# Designing a minibinder for a Brucella nuclear transport factor 2 family protein

Target: MTSDSKITREIVERFHNAFEQHRPEDLDDLIGDGCVLENTAPAPDGTLYEGREACLTFWKGVASSANLVFKAEEISAIDDRGIIRWQLCWSEHEADRVRGVNIMRVRDGKIVEGLGYVKGADVPIVNRRSPLIAIQDFAAACRRNRAPARGREAKMINKAGYTRIEATSGTVL

Starting binder: SEELEALIKKLREQVDQGNYEEAIQALRDFAKQSKNPQDTIEAAQALITMLREKGADDDVNEVIRILVQFAY

Predicted starting complex, target first:
């Protein structure tokens, strides 16, 4: 590990520890003047925080929130880039957690960029019997270049035993 | 806080009436106006518990989407 990589890892680890230990004051020495944060939310881009003061105000608010539990799955660094794979939990319930990754940049011993990404919460799997309008709209679009018939629709519906997750066009699921 | 306690009462009433979308919207509105992330997080946690009791898993996921803003 290079000396820059060691410094980067140490800074990012201290950053994470401020949240894990709920010590917002530990952030004061870690954040650079030109720091930019792209938050995990809202989709698609995340809220942008520009400058040390804006980033610190947000991050201290999060670190002070005693009912959030942050856990590090992995902290690694290469040169001035640090990566934190994390979990955020809000209860002891197994489903009360999300997982994500932050991509950090460190310069002159300070964090100057934070990019947050989170695995999305589950969306409903479209039931074959759930809203017929959405199913009809999709089927109509697929048949735009064909002459559909009721019998052919019935065959397509039988074939739709394949549409459970093959409708995994990646749009919703 | 008094605002948090009032919100939690409203959430309980809405969930008991089956008005899940209205409950979630009330939480969103609170989150926009609140200066205390801890209050928003506590309200979200309570709402998830209430919705889980009703088996409203899609609505639980919607509340989780509000919580992800509090990642670092």
């Amino acid at each position: 590990m290079t000396s820059d990589s060691k410094i980067t890892r140490e800074i990012v680890e201290r950053f994470h520890n401020a949240f894990e230990q709920h010590r917002p004051e530990d952030l004061d020495d870690l954040i650079g003047d030109g720091c930019v944060l792209e938050n995990t939310a809202p989709a698609p881009d995340g809220t942008l925080y520009e400058g040390r003061e804006a980033c610190l105000t947000f991050w201290k608010g999060v670190a002070s929130s005693a009912n959030l539990v942050f856990k590090a799955e992995e902290i690694s660094a290469i040169d001035d880039r640090g990566i934190i794979r994390w979990q955020l939990c809000w209860s002891e319930h197994e489903a009360d957690r999300v997982r994500g990754v932050n991509i950090m940049r460190v310069r002159d011993g300070k964090i100057v960029e934070g990019l947050g990404y989170v695995k999305g919460a589950d969306v409903p799997i479209v039931n074959r019997r759930s809203p017929l309008i959405a199913i009809q709209d999709f089927a109509a679009a697929c048949r735009r270049n064909r002459a559909p018939a009721r019998g052919r629709e019935a065959k397509m519906i039988n074939k739709a035993g394949y549409t459970r997750i093959e409708a995994t066009s990646g749009t919703v699921l | 806080s008094e605002e948090l306690e009032a919100l939690i009462k409203k959430l309980r009433e809405q969930v008991d009436q089956g008005n899940y979308e209205e409950a979630i919207q009330a939480l969103r509105d609170f989150a926009k106006q609140s200066k205390n992330p801890q209050d928003t997080i506590e309200a979200a946690q309570a709402l998830i518990t209430m919705l889980r009791e009703k088996g409203a898993d899609d609505d639980v996921n919607e509340v989780i989407r509000i919580l992800v803003q509090f990642a670092y």

All structures here are computed, and every statement about binding comes from prediction rather than measurement.

## Variant 1

How does Q38P + R65E compare with the starting binder, the first parent?

Prediction: Binding is essentially unchanged, so the parent stays. In the binder's third helix, P38 rests against target S65. In its fourth, E65 loses arginine's hydrogen bond to the target D122 backbone, apparently at little net cost.

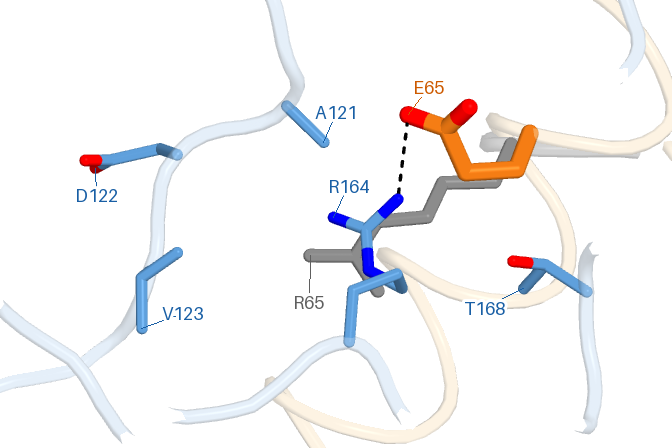
R65E near target A121, D122 and V123, with the old side chain gray, the new orange and target residues blue. Throughout, dashed lines are the polar contacts of just the one model drawn; a bond that most other predictions lack is treated as absent in the text.

## Variant 2

What does I48Q + Y72P do?

Prediction: Binding is weaker, and the parent stays. Binder Q48 hydrogen-bonds to target W90, where isoleucine packed. The binder's terminal Y72 fills a largely aromatic pocket; the smaller proline keeps target F19, F70 and W86 but loses F15, H16, W59 and I84, possibly explaining the decline.

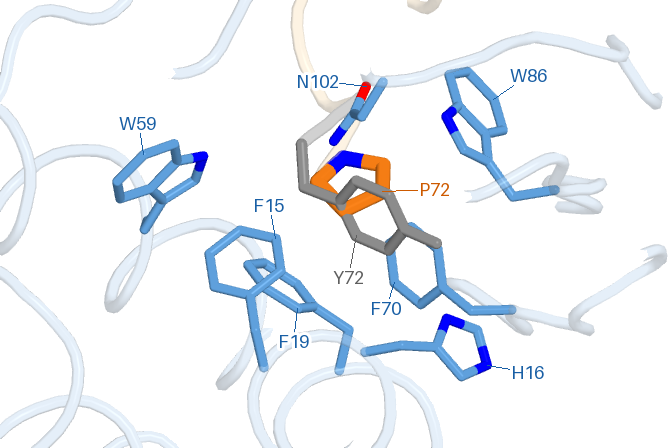
Y72P among target F19, F70 and W86.

## Variant 3

How does P37I + Y72P fare?

Prediction: The pair is tolerated but not adopted. Binder I37 lies against target G61, as proline did. P72 again fills less of the pocket, though here its backbone keeps hydrogen bonds to both target W59 and N102.

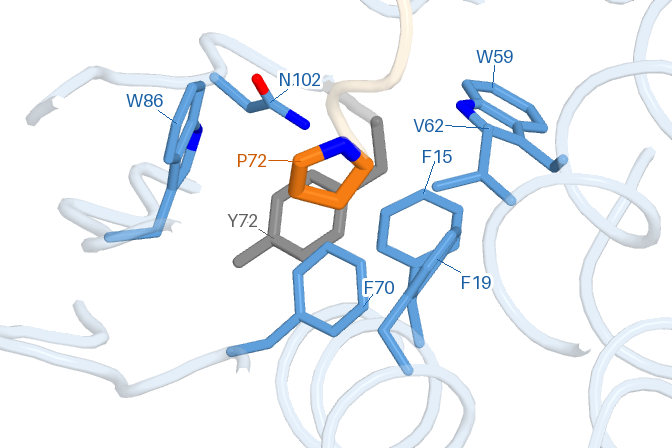
Y72P near target W59, W86 and N102.

## Variant 4

What follows from L67A + Y72R?

Prediction: Binding is much weaker, so the parent remains. Binder A67 cannot reach target W90 as leucine did, and binder I48 also loses that contact. R72 keeps most pocket contacts but brings charge among aromatic rings. Either change could be costly.

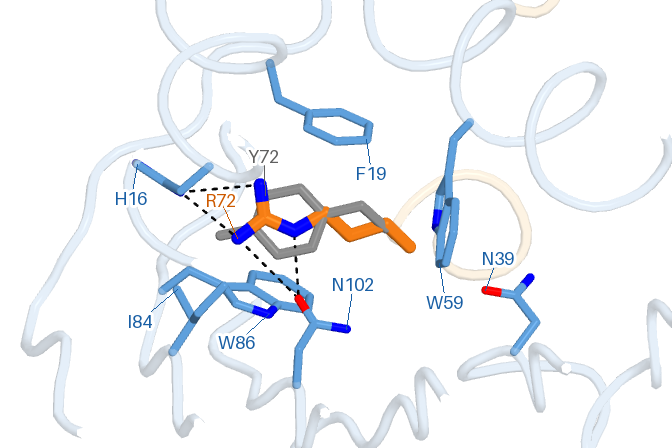
Y72R beside target H16, F19 and N102.

## Variant 5

What is the effect of Q69E + A71V?

Prediction: The pair is highly damaging and is dropped. Binder E69 keeps the backbone hydrogen bond to target N39 and adds packing on A41. Binder V71 touches target T40 as well as W86. These gains do not explain the outcome; added charge or crowding might.

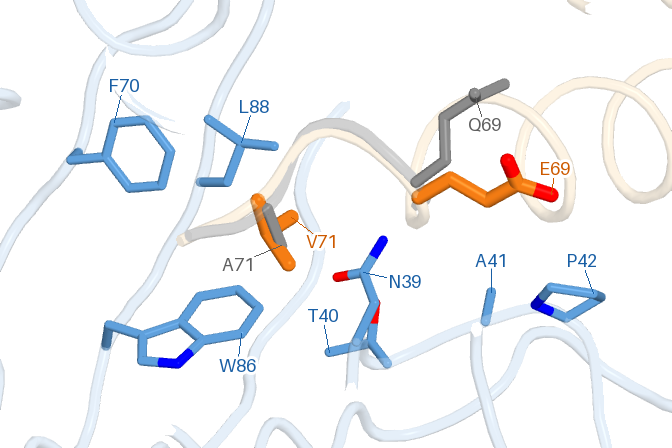
Q69E + A71V near target N39, T40 and W86.

## Variant 6

How does Q38P + D58K + Y72P compare?

Prediction: Binding is impaired, and the parent stays. Binder P38 meets target S65, but K58 loses aspartate's contact with target P124, and P72 occupies less of the pocket. Binder R65 also releases target D122. The losses may add up.

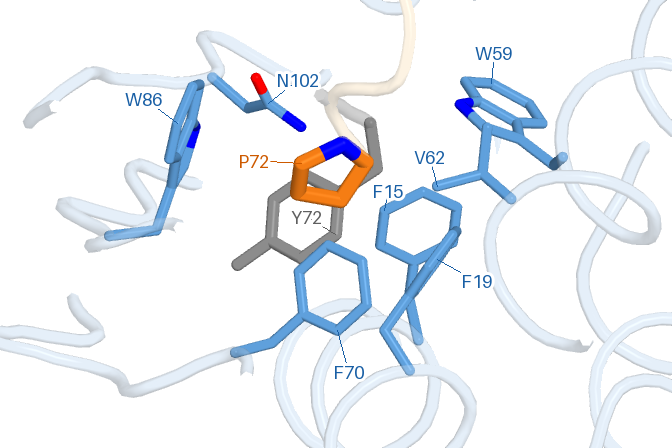
Y72P with target F19, F70 and W86.

## Variant 7

What happens with R52N + R65W?

Prediction: Binding is far weaker, and neither change is kept. Binder N52, short and neutral, loses the salt bridge to target D96 and packing on H93. W65 trades a hydrogen bond to target D122 for packing on V118 and G120. Since variant 1 tolerates losing that bond, the missing salt bridge or tryptophan's bulk seems more suspect.

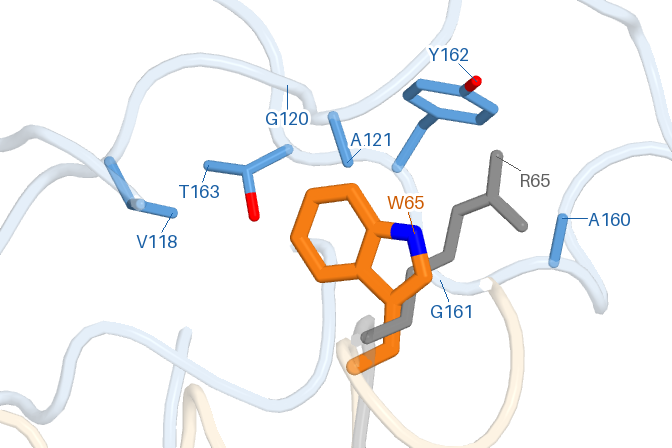
R65W beside target V118 and G120.

## Variant 8

What does Q45I + I64K do?

Prediction: Binding is stronger, and this becomes the parent. Binder I45 gives up a hydrogen bond to target W90 but packs on both W90 and N67. Binder K64 still lies against W90 and hydrogen-bonds to the target A95 backbone. Lysine plausibly suits this spot by combining a hydrocarbon stem with a polar tip, though neither change is tested alone.

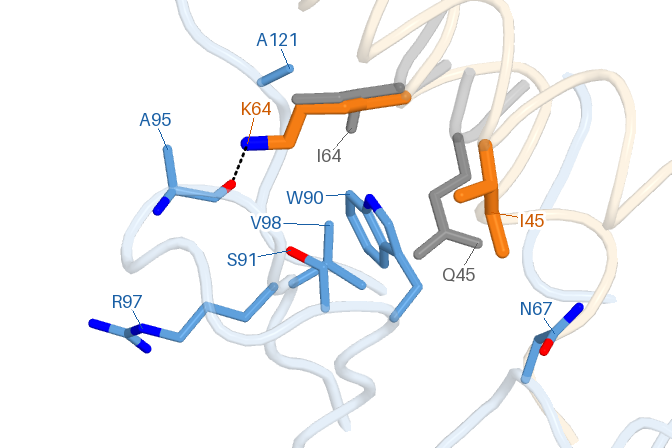
Q45I + I64K around target N67, W90 and A95.

## Variant 9

How does K32P + E62Y + Y72F fare?

Prediction: The combination is severely damaging and is discarded. Binder F72 preserves the pocket packing but lacks the hydroxyl that bonds to target H16. Binder positions 32 and 62 make no lasting target contact before or after, yet proline could disrupt the binder's second helix. The cause remains unresolved.

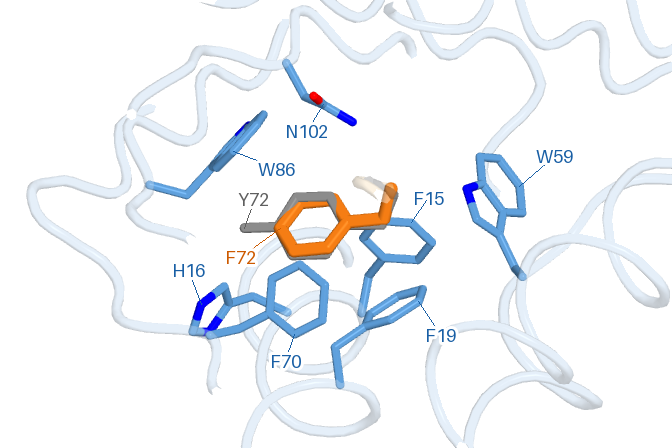
Y72F among target H16, F19 and W86.

## Variant 10

What follows from P37I + I48Q?

Prediction: Binding improves, giving a new parent. The binder shifts, and I37 covers target F58 and V62 as well as G61, a hydrophobic helix surface suited to isoleucine. Q48 hydrogen-bonds to target W90, while binder K64 gains contacts with target R97 and A121. Both changes appeared earlier alongside Y72P without a gain, so context seems to matter.

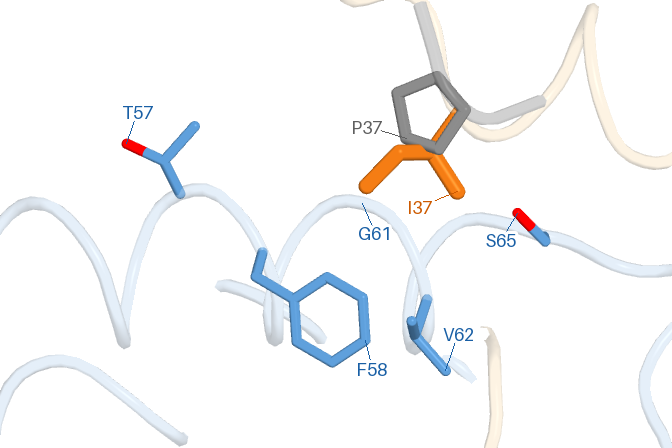
P37I against target F58, G61 and V62.

## Variant 11

What is the effect of Q38R + V68T?

Prediction: Binding is about the same, and the parent stays. Binder R38 only grazes target S64 and S65. The more polar T68 loses target V98 but retains V118 and its backbone hydrogen bond to T40, which may suffice.

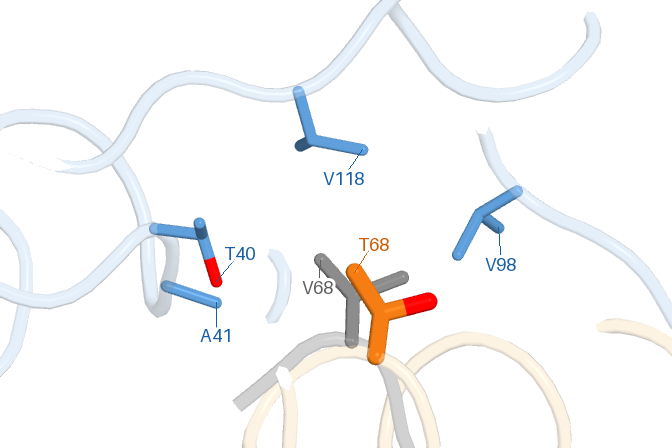
V68T near target T40, V98 and V118.

## Variant 12

How does I37W + Q69S compare?

Prediction: Both changes are tolerated together, but not carried forward. The binder repositions, with bulky W37 on target T57 and F58 instead of G61 and V62. Binder S69 loses packing on target A41 and P42 yet keeps the backbone bond to N39, suggesting that a long side chain is unnecessary.

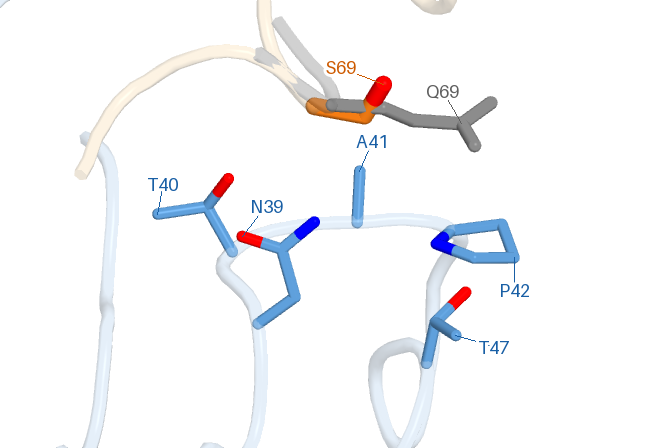
Q69S beside target N39, A41 and P42.

## Variant 13

What happens with I41A + V68L?

Prediction: Binding hardly moves, so the parent remains. With the binder shifted, its smaller A41 still reaches target L68. The binder's own L68 keeps target V98 and T40 but loses V118. Both sites appear to allow some variation in size.

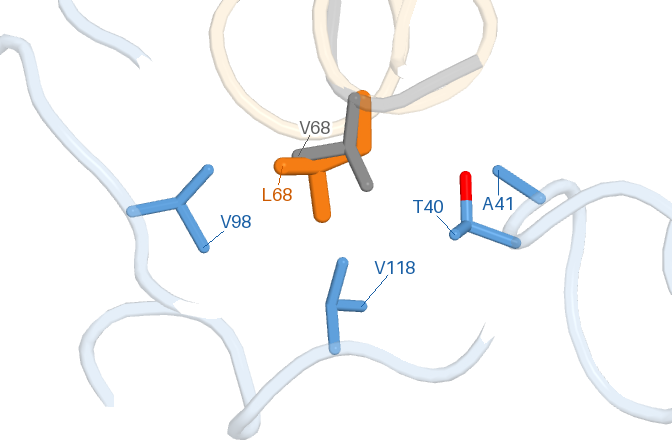
V68L near target T40, V98 and V118.

## Variant 14

What does N61R + A71L do?

Prediction: Binding is weaker, and the pair is dropped. Binder R61 leaves target V123 and only brushes D122. L71 reaches target L88 in addition to W86, but the binder moves and its V68 loses target V98 and V118. Leucine may be too large here.

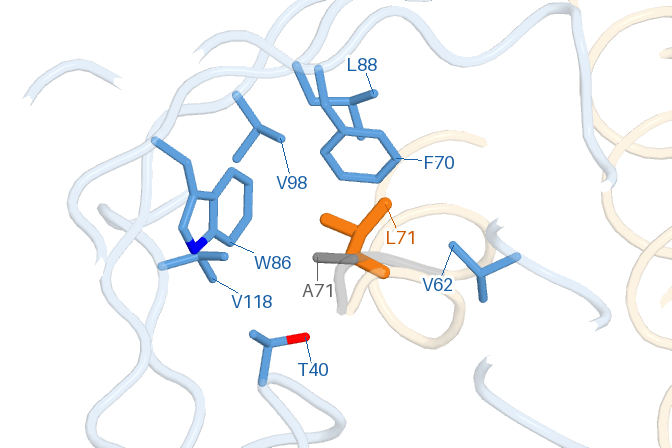
A71L beside target W86 and L88.

## Variant 15

How does Q38P + Q69G + Y72P fare?

Prediction: The combination is advantageous and becomes the parent. Binder P38 barely meets the target, G69 keeps only the backbone bond to target N39, and P72 packs on target F15, F19, F70 and W86. Binder V68 gains target A121, and binder A71 gains T40. Glycine's flexibility may help the tail settle with proline at its end, but no change is isolated.

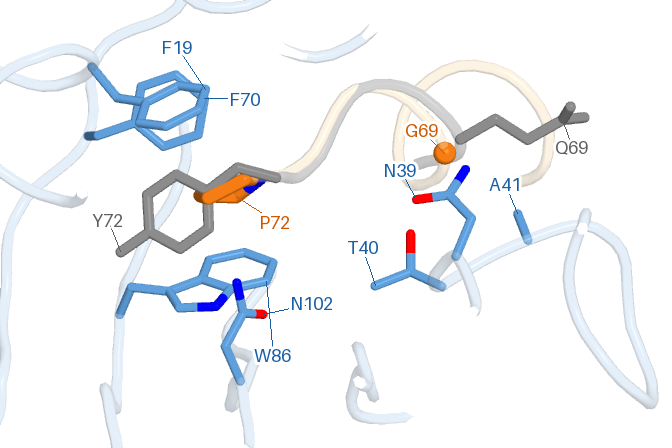
Q69G + Y72P near target F19, N39 and W86.

## Variant 16

What follows from D57G + P72Y?

Prediction: Binding is comparable, and the parent stays. Binder G57 loses contact with target I125. Y72 recovers target H16, W59 and I84, while binder V68 and A71 lose their newly gained contacts. Fuller pocket occupancy brings no net benefit in this pairing.

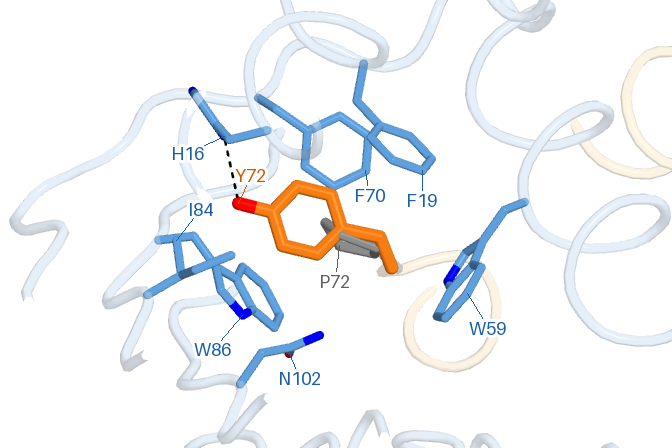
P72Y among target H16, W59 and I84.

## Variant 17

What is the effect of P38I + A71L?

Prediction: Binding is much weaker, so the parent is retained. Binder I38 packs on target S64, and L71 exchanges target T40 for L88. Binder N61 loses target D122 and V123, and binder F70 loses target V62. As in variants 5 and 14, enlarging position 71 accompanies a decline, suggesting limited room beside target W86.

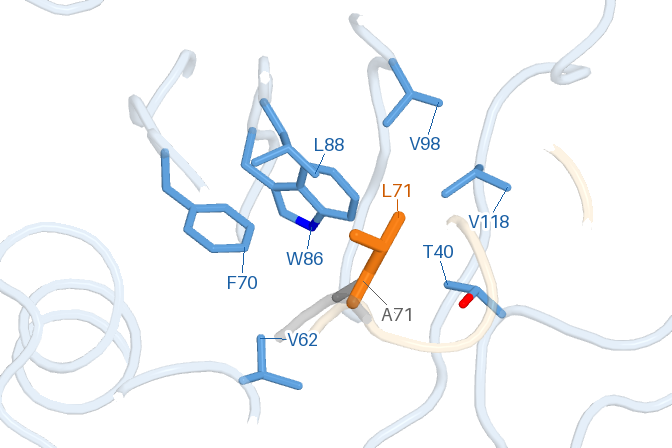
A71L near target T40, W86 and L88.

## What this target favors

The best design is variant 15, with a confidently modelled interface and far stronger predicted binding than the start. It carries P37I + Q38P + Q45I + I48Q + I64K + Q69G + Y72P.

Final binder: SEELEALIKKLREQVDQGNYEEAIQALRDFAKQSKNIPDTIEAAIALQTMLREKGADDDVNEVKRILVGFAP

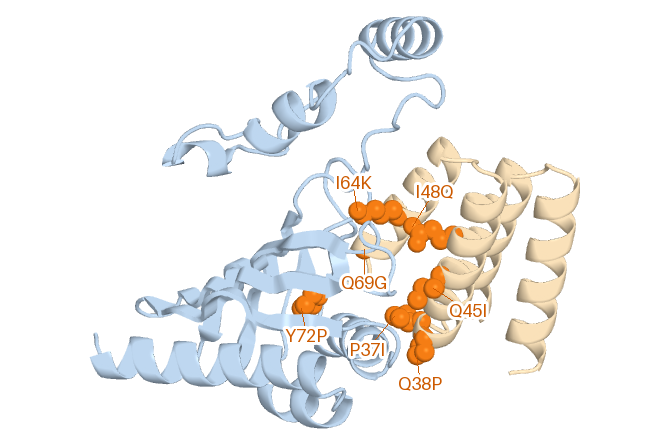
The final complex, with the target pale blue, the binder pale orange and side chains that differ from the start as orange spheres.

Because changes come in groups, preferences at single positions are inferences. The predictions favor surrounding target W90 with hydrophobic I45 and L67, hydrogen-bonding Q48, and K64, whose tip reaches the target backbone at A95, R97 and A121. They also favor a hydrophobic residue at binder position 37 against the target helix around F58. The best design retains binder R52 for its salt bridge to target D96, and binder N61 against target D122 and V123.

At the binder's tail, the predictions favor backbone hydrogen bonds from positions 68, 69 and 72 to target T40, N39 and N102. Position 68 accepts valine, threonine or leucine, position 69 can be small, and position 71 does best as alanine. The aromatic pocket takes tyrosine at position 72, or proline in the right context.

The predictions argue against enlarging binder A71. Less certainly, they discourage removing the contacts of binder R52 or L67, placing charge at 69 or 72, and putting proline into the second helix. Extra contacts alone do not ensure stronger predicted binding.